# Shaping a minibinder against a HEAT repeat protein

The target, a HEAT repeat domain-containing protein: MEKINDLNEAKNLLEKYLDKKISVNKLKKSYFIDDIKFIKEELEKAYLFKNKTKLDILFWLIFTFDLYSEEFINILCKISKEEWHERHEDIAIYFMEMELPSTVECLYELAISDFEKYRDDEYCQLVEKCCYALGAIGTEEAKEKLKLLDKSDKDIIQEHVADTFEMYKLS

The starting minibinder, 76 residues long: MRKEEYRRYKIRELLSMFLRYLLRRGQGDRDVELVRDYGVRDVEALSDPMQEFYEFLARRKGASEEEFFEILARLV

Structure prediction before any mutation:
């Protein structure tokens, strides 16, 4: 197994994966990432320099190699408030996988963020993912946020809340 | 996106997310085995959580049993 410790190497592997020269299964058997600190530092650089491309590569690494760490929560929440990228749904999905009560406020803020680039999405898919993440966390605070979202005048958002309550058996 | 394309995409997304949620809680491993390894395509053979989830998808998203297993089989 070979260690990934360089984003140029990661970009090259992504290109091979997209060209179907390597499968995800072969990637996970051939390469590993064991330095969470490297990923955190690169996330902070992407935030500082508003680097969309770096952020895209980092999220590919995170989801491909299952890089879930509480150390990323604060920087991901900061990134979630930024307009220069398009990883907002991925951040909600990341928080859904972590299932940590500490992300509830950030998820709610993300759900109500109203970024211009998502206003033409008639299905409100960012709000949808935030709802699912809140449901997976399932604490009383998460349920309170879902009930606030249910007060929306948009039927689709109310549907996302109802789906979330039913999928996670919230009461 | 067309309404029907969105509906089917959403069924896949919900099923993927719910399956991951169950597996993280130590549930659903038998369901995965039945579908992947034994080719089961009968909702009544699945665990109670998966049966209830199918009923949710059928009622709220219009999923048929055939569509449910077509999507689920690709996820496992």
């Amino acid at each position: 197994m070979e260690k990934i410790n360089d984003l140029n190497e990661a970009k090259n592997l992504l290109e091979k994966y997209l060209d179907k020269k390597i499968s995800v299964n072969k990637l996970k058997k051939s390469y590993f990432i064991d330095d969470i600190k490297f990923i955190k530092e690169e996330l902070e650089k992407a935030y500082l320099f508003k680097n969309k491309t770096k952020l895209d590569i980092l999220f590919w690494l995170i989801f491909t190699f299952d890089l879930y760490s509480e150390e990323f929560i604060n920087i991901l929440c900061k990134i979630s408030k930024e307009e220069w990228h398009e990883r907002h749904e991925d951040i909600a999905i990341y928080f859904m996988e972590m299932e940590l009560p500490s992300t509830v406020e950030c998820l709610y803020e993300l759900a109500i963020s109203d970024f211009e680039k998502y206003r033409d999405d008639e299905y409100c898919q960012l709000v949808e993912k935030c709802c699912y993440a809140l449901g997976a966390i399932g604490t009383e605070e998460a349920k309170e946020k879902l009930k606030l979202l249910d007060k929306s005048d948009k039927d689709i958002i109310q549907e996302h809340v109802a789906d979330t309550f039913e999928m996670y058996k919230l009461s | 996106m067309r309404k029907e394309e969105y509906r089917r995409y959403k069924i896949r997304e919900l099923l993927s997310m719910f399956l991951r949620y169950l597996l993280r809680r130590g549930q659903g491993d038998r369901d995965v085995e039945l579908v992947r390894d034994y080719g089961v395509r009968d909702v009544e053979a699945l665990s109670d959580p998966m049966q209830e989830f199918y009923e949710f998808l059928a009622r709220r998203k219009g999923a048929s049993e055939e569509e449910f297993f077509e999507i689920l089989a690709r996820l496992v």

The site on the target was mostly helical and rich in acidic residues. Binder helix 1 ran from target Y123, past Y132 and M167, to the glutamates E97 and E99. Binder helix 3 lay against target M167 and a second acidic group, E159, D163 and E166.

Every structure and binding effect described here came from computation, with no experiment behind it. Each variant was compared with the parent sequence, the best design up to that point.

## Helix 1 and the N-terminus

The first swap was L14->Y, at a helix 1 leucine that rested against target Y132 and M167. Predicted affinity decreased, and the leucine stayed. The tyrosine kept both neighbours and formed hydrogen bonds to target Y132 and D163, so lost contacts were not the explanation. Its large, rigid ring may have been awkward to accommodate.

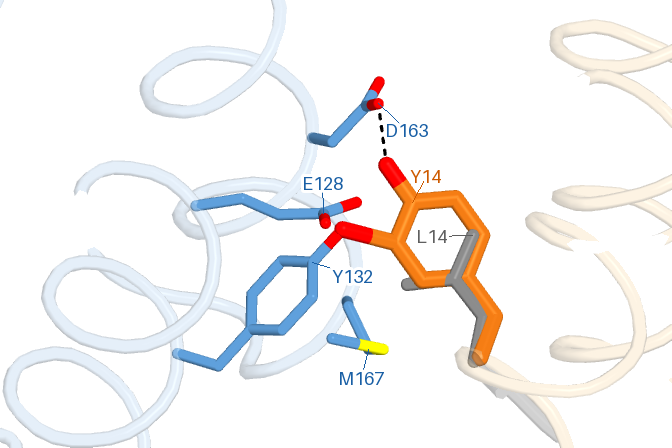
L14->Y near target Y132, D163 and M167, with the old side chain in gray, the new one in orange and target residues in blue. Dashes in these pictures mark polar contacts in a single prediction; the text follows the consensus of the predictions, so the two can differ.

R2->S changed an arginine in the binder's N-terminal loop that had no lasting contact with the target. The predicted effect was strongly positive, and this variant became the parent sequence. The serine only grazed target Y123. Farther away, binder R24 settled against target E97 and E99 and gave up a hydrogen bond to the E97 backbone. These modest shifts did not readily explain so large a gain.

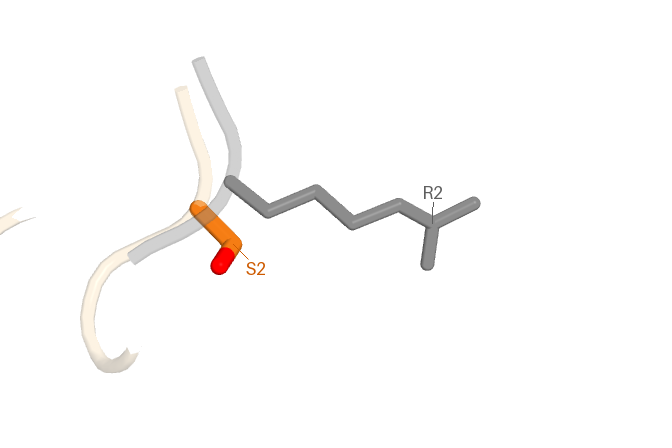
R2->S, with no target residue near enough to be drawn.

E13->R reversed the charge of a binder residue that lightly touched target K129. The swap was predicted to diminish binding and was dropped. The arginine brought its positive charge close to that lysine, making repulsion the likely cause. Even an acidic surface can have spots that call for a negative partner.

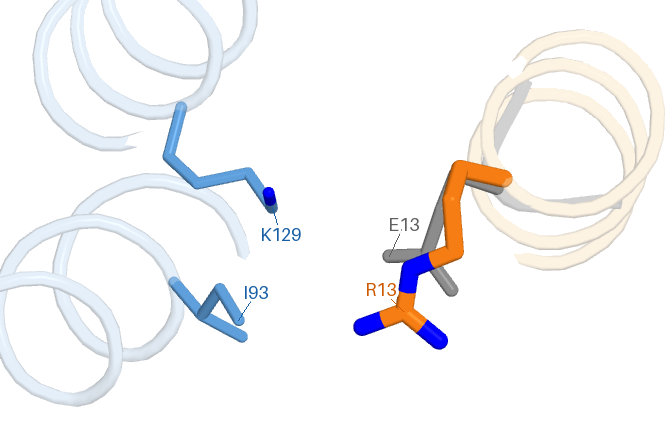
E13->R beside target I93 and K129.

The next variant combined M17->L in helix 1 with F53->W in helix 3. Binder M17 had lain against target M96, K129 and Y132, and F53 against target M167. Predicted affinity fell sharply, so neither swap was kept. The tryptophan still reached M167, but the leucine met only target I93. Binder Y21 also lost its hold on target A136 and Y168, and binder E13 ended up near the like charges of target E89 and E128. Helix 1 may have shifted, though either swap could have been responsible.

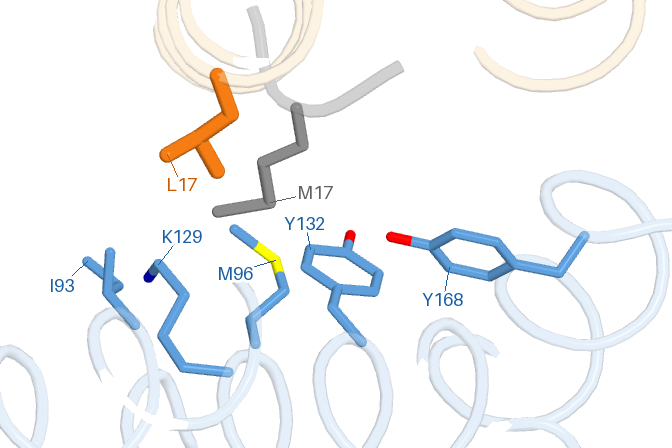
M17->L among target I93, M96, K129, Y132 and Y168.

L14->Q returned to the leucine beside target Y132 and M167. Predicted affinity increased, and Q14 entered the parent sequence. The glutamine preserved both contacts and hydrogen-bonded to target Y132 and D163, although binder F18 drew away from M167. Tyrosine had bonded to the same partners, which suggested that glutamine's slimmer, more flexible shape made the difference.

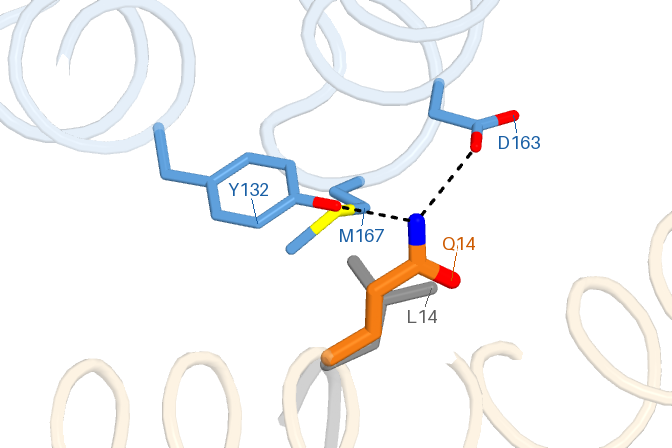
L14->Q with target Y132, D163 and M167.

## The loop and the two contact helices

G28->A added a methyl group at a binder loop position with no stable target contact. Predicted affinity was essentially unchanged, and the glycine remained. The alanine found no partner either, as might be expected away from the interface.

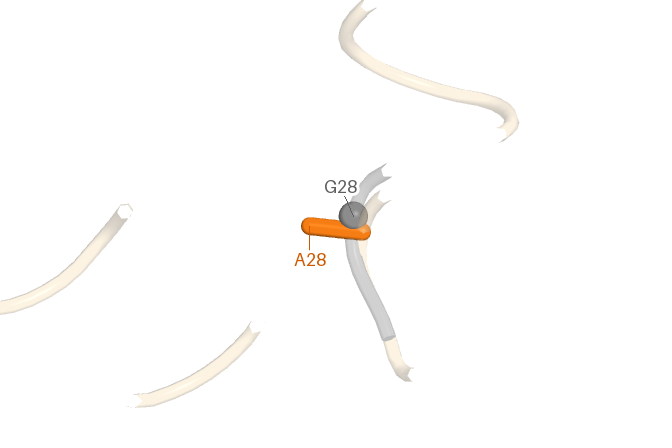
G28->A, with no target residue within drawing range.

Y6->F and F53->Y together removed a hydroxyl from helix 1 and added one to helix 3. Binder Y6 had leaned on target Y123, and F53 on target M167. The predicted effect was strongly negative, and the pair was discarded. Both new rings kept those partners, and F6 also reached target I156, so the contacts offered little explanation. Losing a polar group at position 6 or placing one beside a methionine could each have been costly.

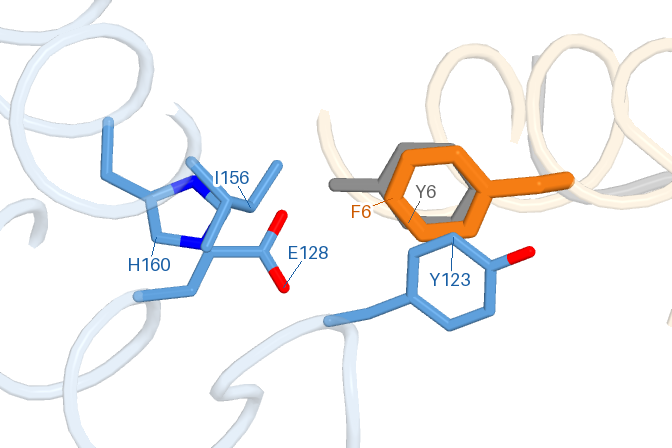
Y6->F near target Y123, E128, I156 and H160.

Another pair, E13->D and F56->I, altered the glutamate that brushed target K129 and the phenylalanine that covered target D163, E166 and M167. Predicted affinity decreased, leaving the parent sequence as it was. The aspartate formed a salt bridge with K129 but also sat near the negative target E128. The isoleucine touched only E166, and binder R60 lost its salt bridge to that residue. Less favorable electrostatics may have contributed, but the two swaps could not be separated.

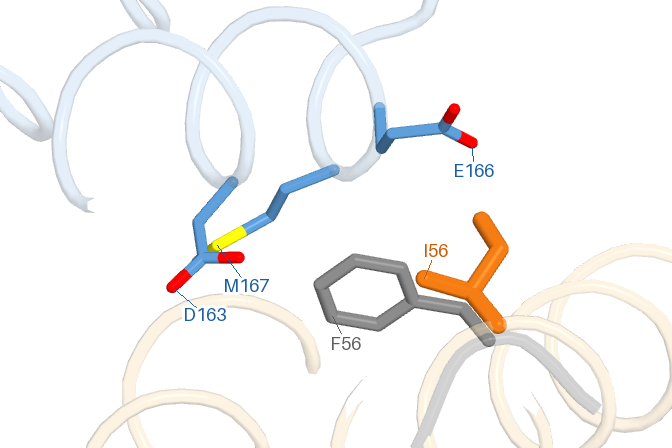
F56->I facing target D163, E166 and M167.

## Helix 3 along the acidic ridge

K61->R replaced a binder lysine that formed salt bridges with target E159 and D163. The predicted effect was neutral, and the swap was not adopted. Arginine bridged the same two acids, so the two positive side chains appeared interchangeable here.

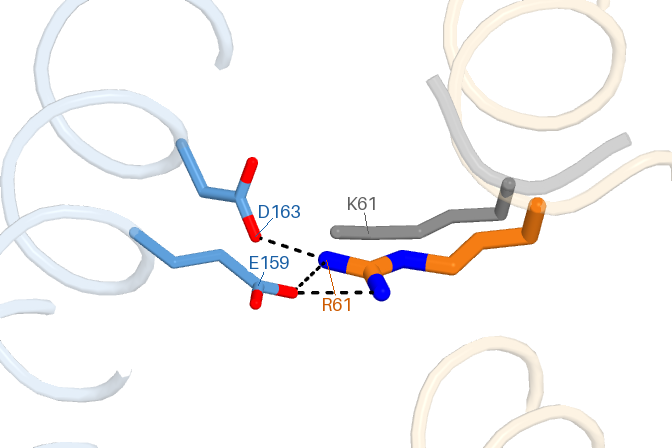
K61->R opposite target E159 and D163.

F56->M and K61->Y then changed both the ring over target D163, E166 and M167 and the lysine paired with target E159 and D163. Together they were predicted to boost binding, and both were carried forward. The methionine kept the ring's partners, while the tyrosine lay against E159 and D163 and hydrogen-bonded to them. On helix 1, binder Y6 and Y9 gained hydrogen bonds to target E159 and E128, respectively. Close packing and neutral hydrogen bonds may have made up for the lost salt bridges, though neither swap was tested alone.

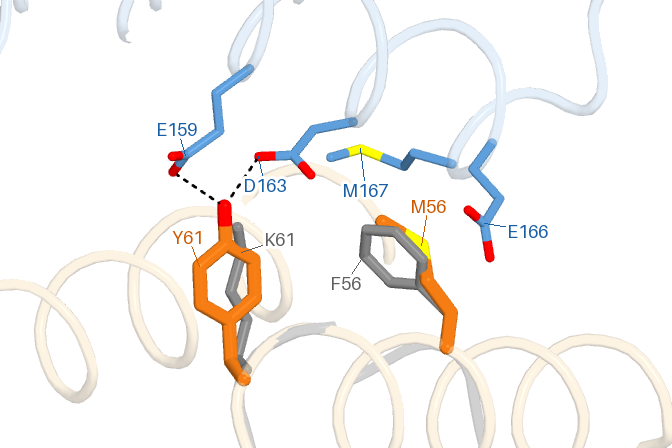
F56->M and K61->Y against target E159, D163, E166 and M167.

## The two ends of helix 1

R20->F put an aromatic ring in place of an arginine that formed a salt bridge with target E97. Predicted affinity went down, and the arginine was retained. The phenylalanine made no consistent target contact, and binder M17 slipped off target I93. The swap had probably given up a useful charge pair for nothing in return.

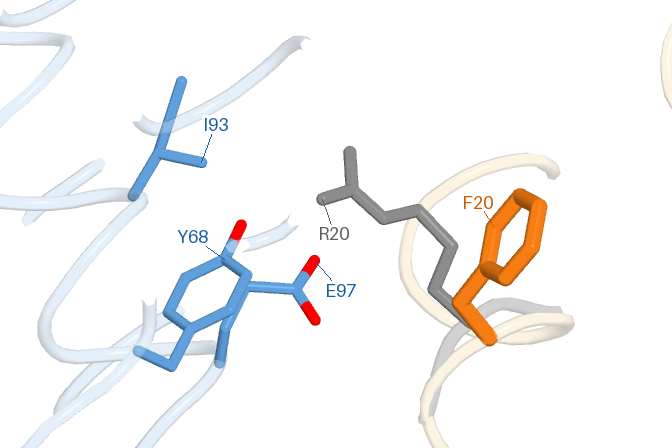
R20->F near target Y68, I93 and E97.

At the other end of the helix, Y6->I replaced a tyrosine that now nestled against target Y123 and I156 and hydrogen-bonded to E159. A large decrease in predicted affinity ruled the swap out. The isoleucine scarcely reached Y123, and binder K10 switched its salt bridge from target E128 to E159. A short, branched side chain apparently could not supply the reach, flat surface and hydroxyl of tyrosine.

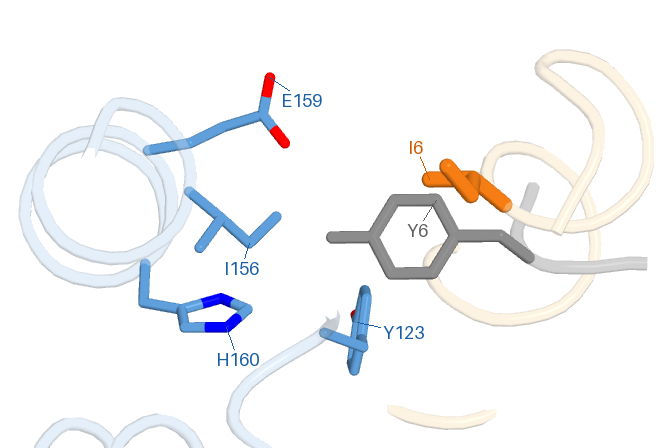
Y6->I with target Y123, I156, E159 and H160.

R20->N and R24->N neutralized two binder arginines at once. R20 had paired with target E97, while R24 had stretched along E97 and E99 and formed salt bridges with both. The variant was predicted to diminish binding greatly and was set aside. Both asparagines still made hydrogen bonds, N20 to E97 and N24 to E99 and the E97 backbone. At this patch, short neutral donors seemed a poor substitute for long, positively charged side chains.

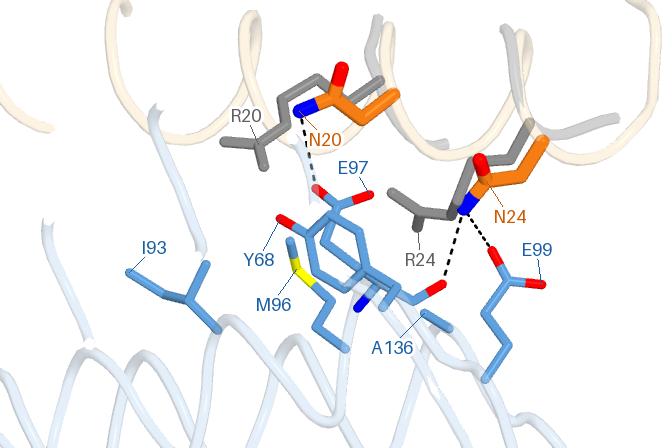
R20->N and R24->N near target M96, E97 and E99.

## Around target D163 and E166

M56->N placed a smaller, polar residue where the binder's methionine spanned target D163, E166 and M167. Predicted affinity held about level, and the parent sequence kept M56. The asparagine touched only E166, which implied that broad packing at this position was dispensable, at least with binder Y61 present. It also cautioned against blaming the earlier E13->D and F56->I result on lost packing alone.

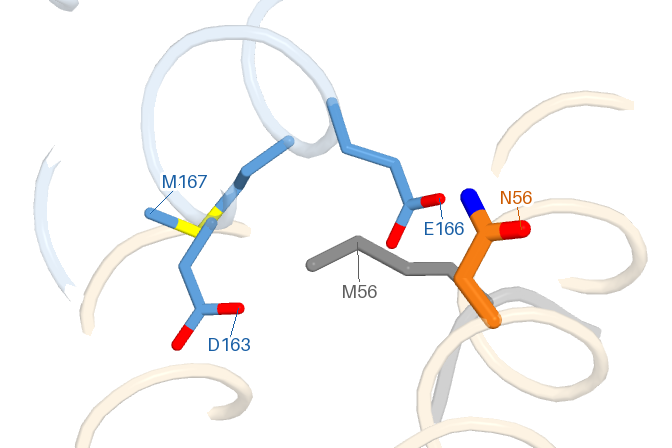
M56->N beside target D163, E166 and M167.

One helical turn along, R60->Y replaced an arginine that bridged target D163 and E166. Predicted affinity dropped steeply, and R60 stayed. The variant could not be placed reliably on the target, so its contacts were unknown. Removing a positive charge between two acids was a plausible cause, especially as neighbouring binder position 61 was already neutral.

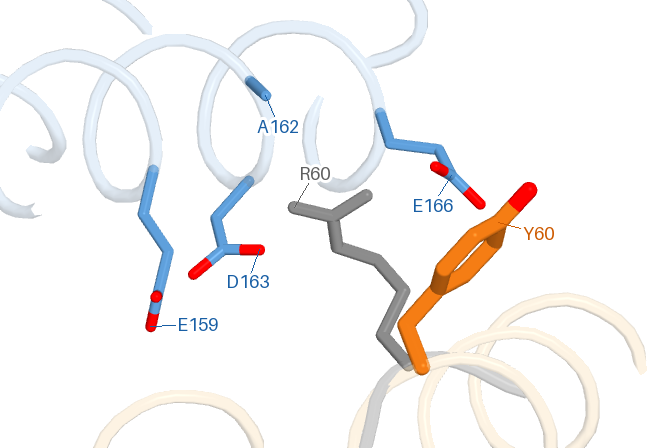
R60->Y, laid onto the parent sequence's pose, with target E159, A162, D163 and E166.

## From target E99 to the central patch

R25->V exchanged the helix 1 arginine paired with target E99 for a small hydrophobic residue. The predicted effect was large and negative, and the swap was rejected. The valine had no regular partner, and binder Q14 and M17 lost their contacts with target Y132 and I93, respectively. The salt bridge may have helped seat the middle of the helix as well as its end.

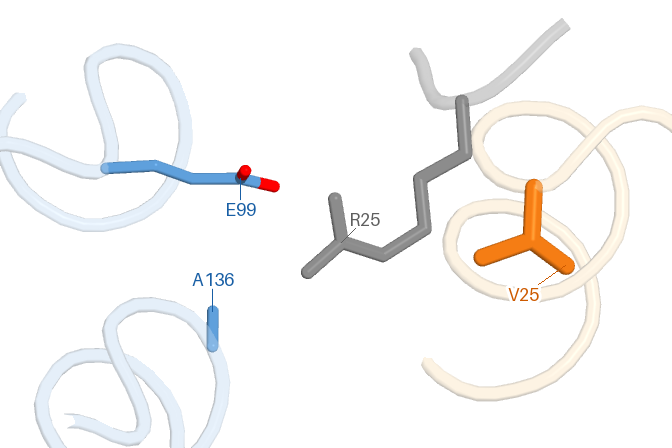
R25->V near target E99 and A136.

Q14->L and M17->A came as a pair. Binder Q14 had hydrogen-bonded to target Y132 and D163 and touched M167, while binder M17 had rested on target I93, M96 and K129. Predicted affinity rose, and both swaps joined the parent sequence. The leucine fitted against Y132, D163 and M167 without the hydrogen bonds, the alanine met M167, and binder E13 pressed against K129. Glutamine had outranked leucine when position 17 was methionine, so the preferred residue at 14 may have depended on its surroundings. Alternatively, the alanine may have gained more than the leucine cost.

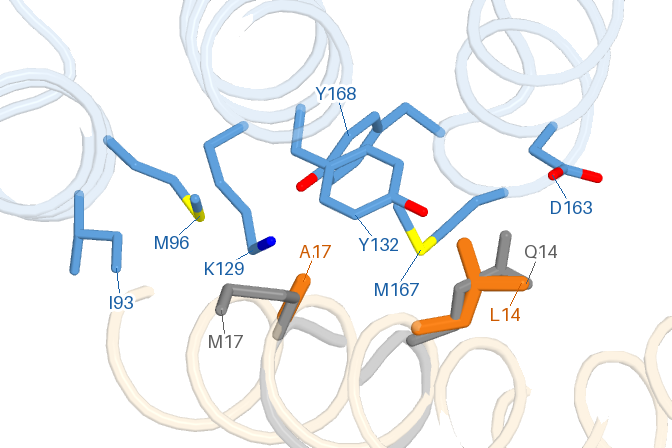
Q14->L and M17->A among target I93, M96, K129, Y132, D163 and M167.

Y21->E and E52->M changed a helix 1 tyrosine that sat against target A136 and Y168, and a helix 3 glutamate that formed a salt bridge with target K169. Predicted affinity decreased markedly, and neither swap was retained. No dependable model of the complex emerged. The variant probably lost both aromatic packing and a charge pair, while bringing a new acid near target E99, but each swap's share was unclear.

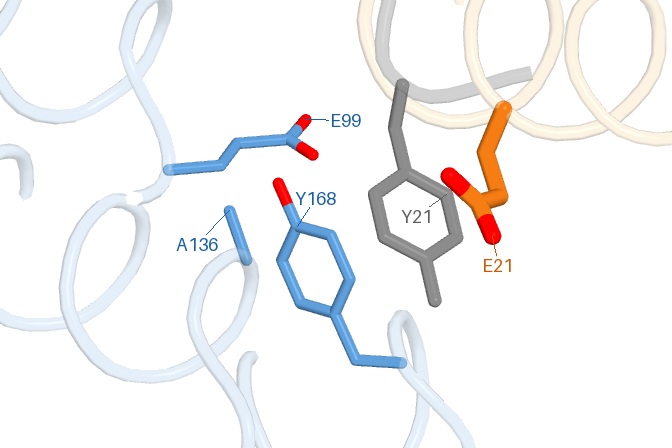
Y21->E with target E99, A136 and Y168.

## The whole interface

The best design overall: MSKEEYRRYKIRELLSAFLRYLLRRGQGDRDVELVRDYGVRDVEALSDPMQEFYEMLARRYGASEEEFFEILARLV

It differed from the start by R2->S, M17->A, F56->M and K61->Y, with position 14 back at leucine. Its predicted affinity was far higher than the starting design's, and its interface was modelled with confidence.

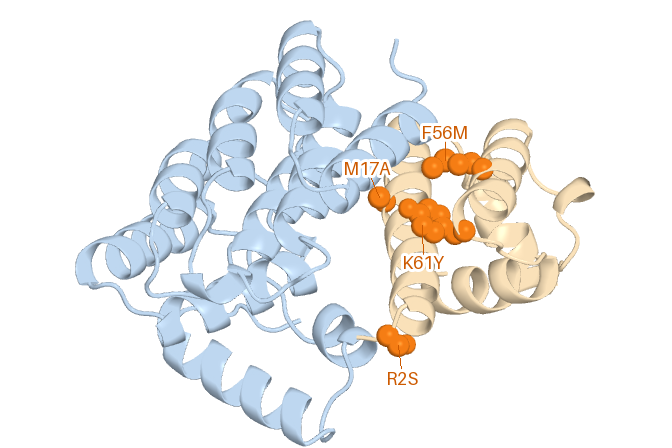
The final complex, with the target in pale blue, the binder in pale orange and the side chains that differ from the start as orange spheres.

## What this target wanted from a binder

The predictions favored long, positive side chains at both acidic patches: binder R20, R24 and R25 facing target E97 and E99, and binder R60 facing target D163. Every variant that removed one of these charges fared worse. Binder position 61 was more permissive, accepting lysine, arginine or, together with M56, tyrosine. Opposite target K129, binder position 13 favored glutamate over arginine.

Aromatic packing was favored at binder Y6, against target Y123 and I156. Binder Y21, E52 and F53 also looked worth keeping, although they were changed only in pairs. In the centre, near target Y132 and M167, the predictions favored a medium-sized leucine or glutamine at binder position 14, with L14 and A17 the best combination tried. Serine was much preferred to arginine at binder position 2, while positions 28 and 56 tolerated the single swaps tested.

The changes to avoid, by these predictions, were neutralizing the arginines at the acidic patches, putting a positive charge beside target K129, trading the ring at binder position 6 for a short branched side chain, and placing a bulky ring at binder position 14.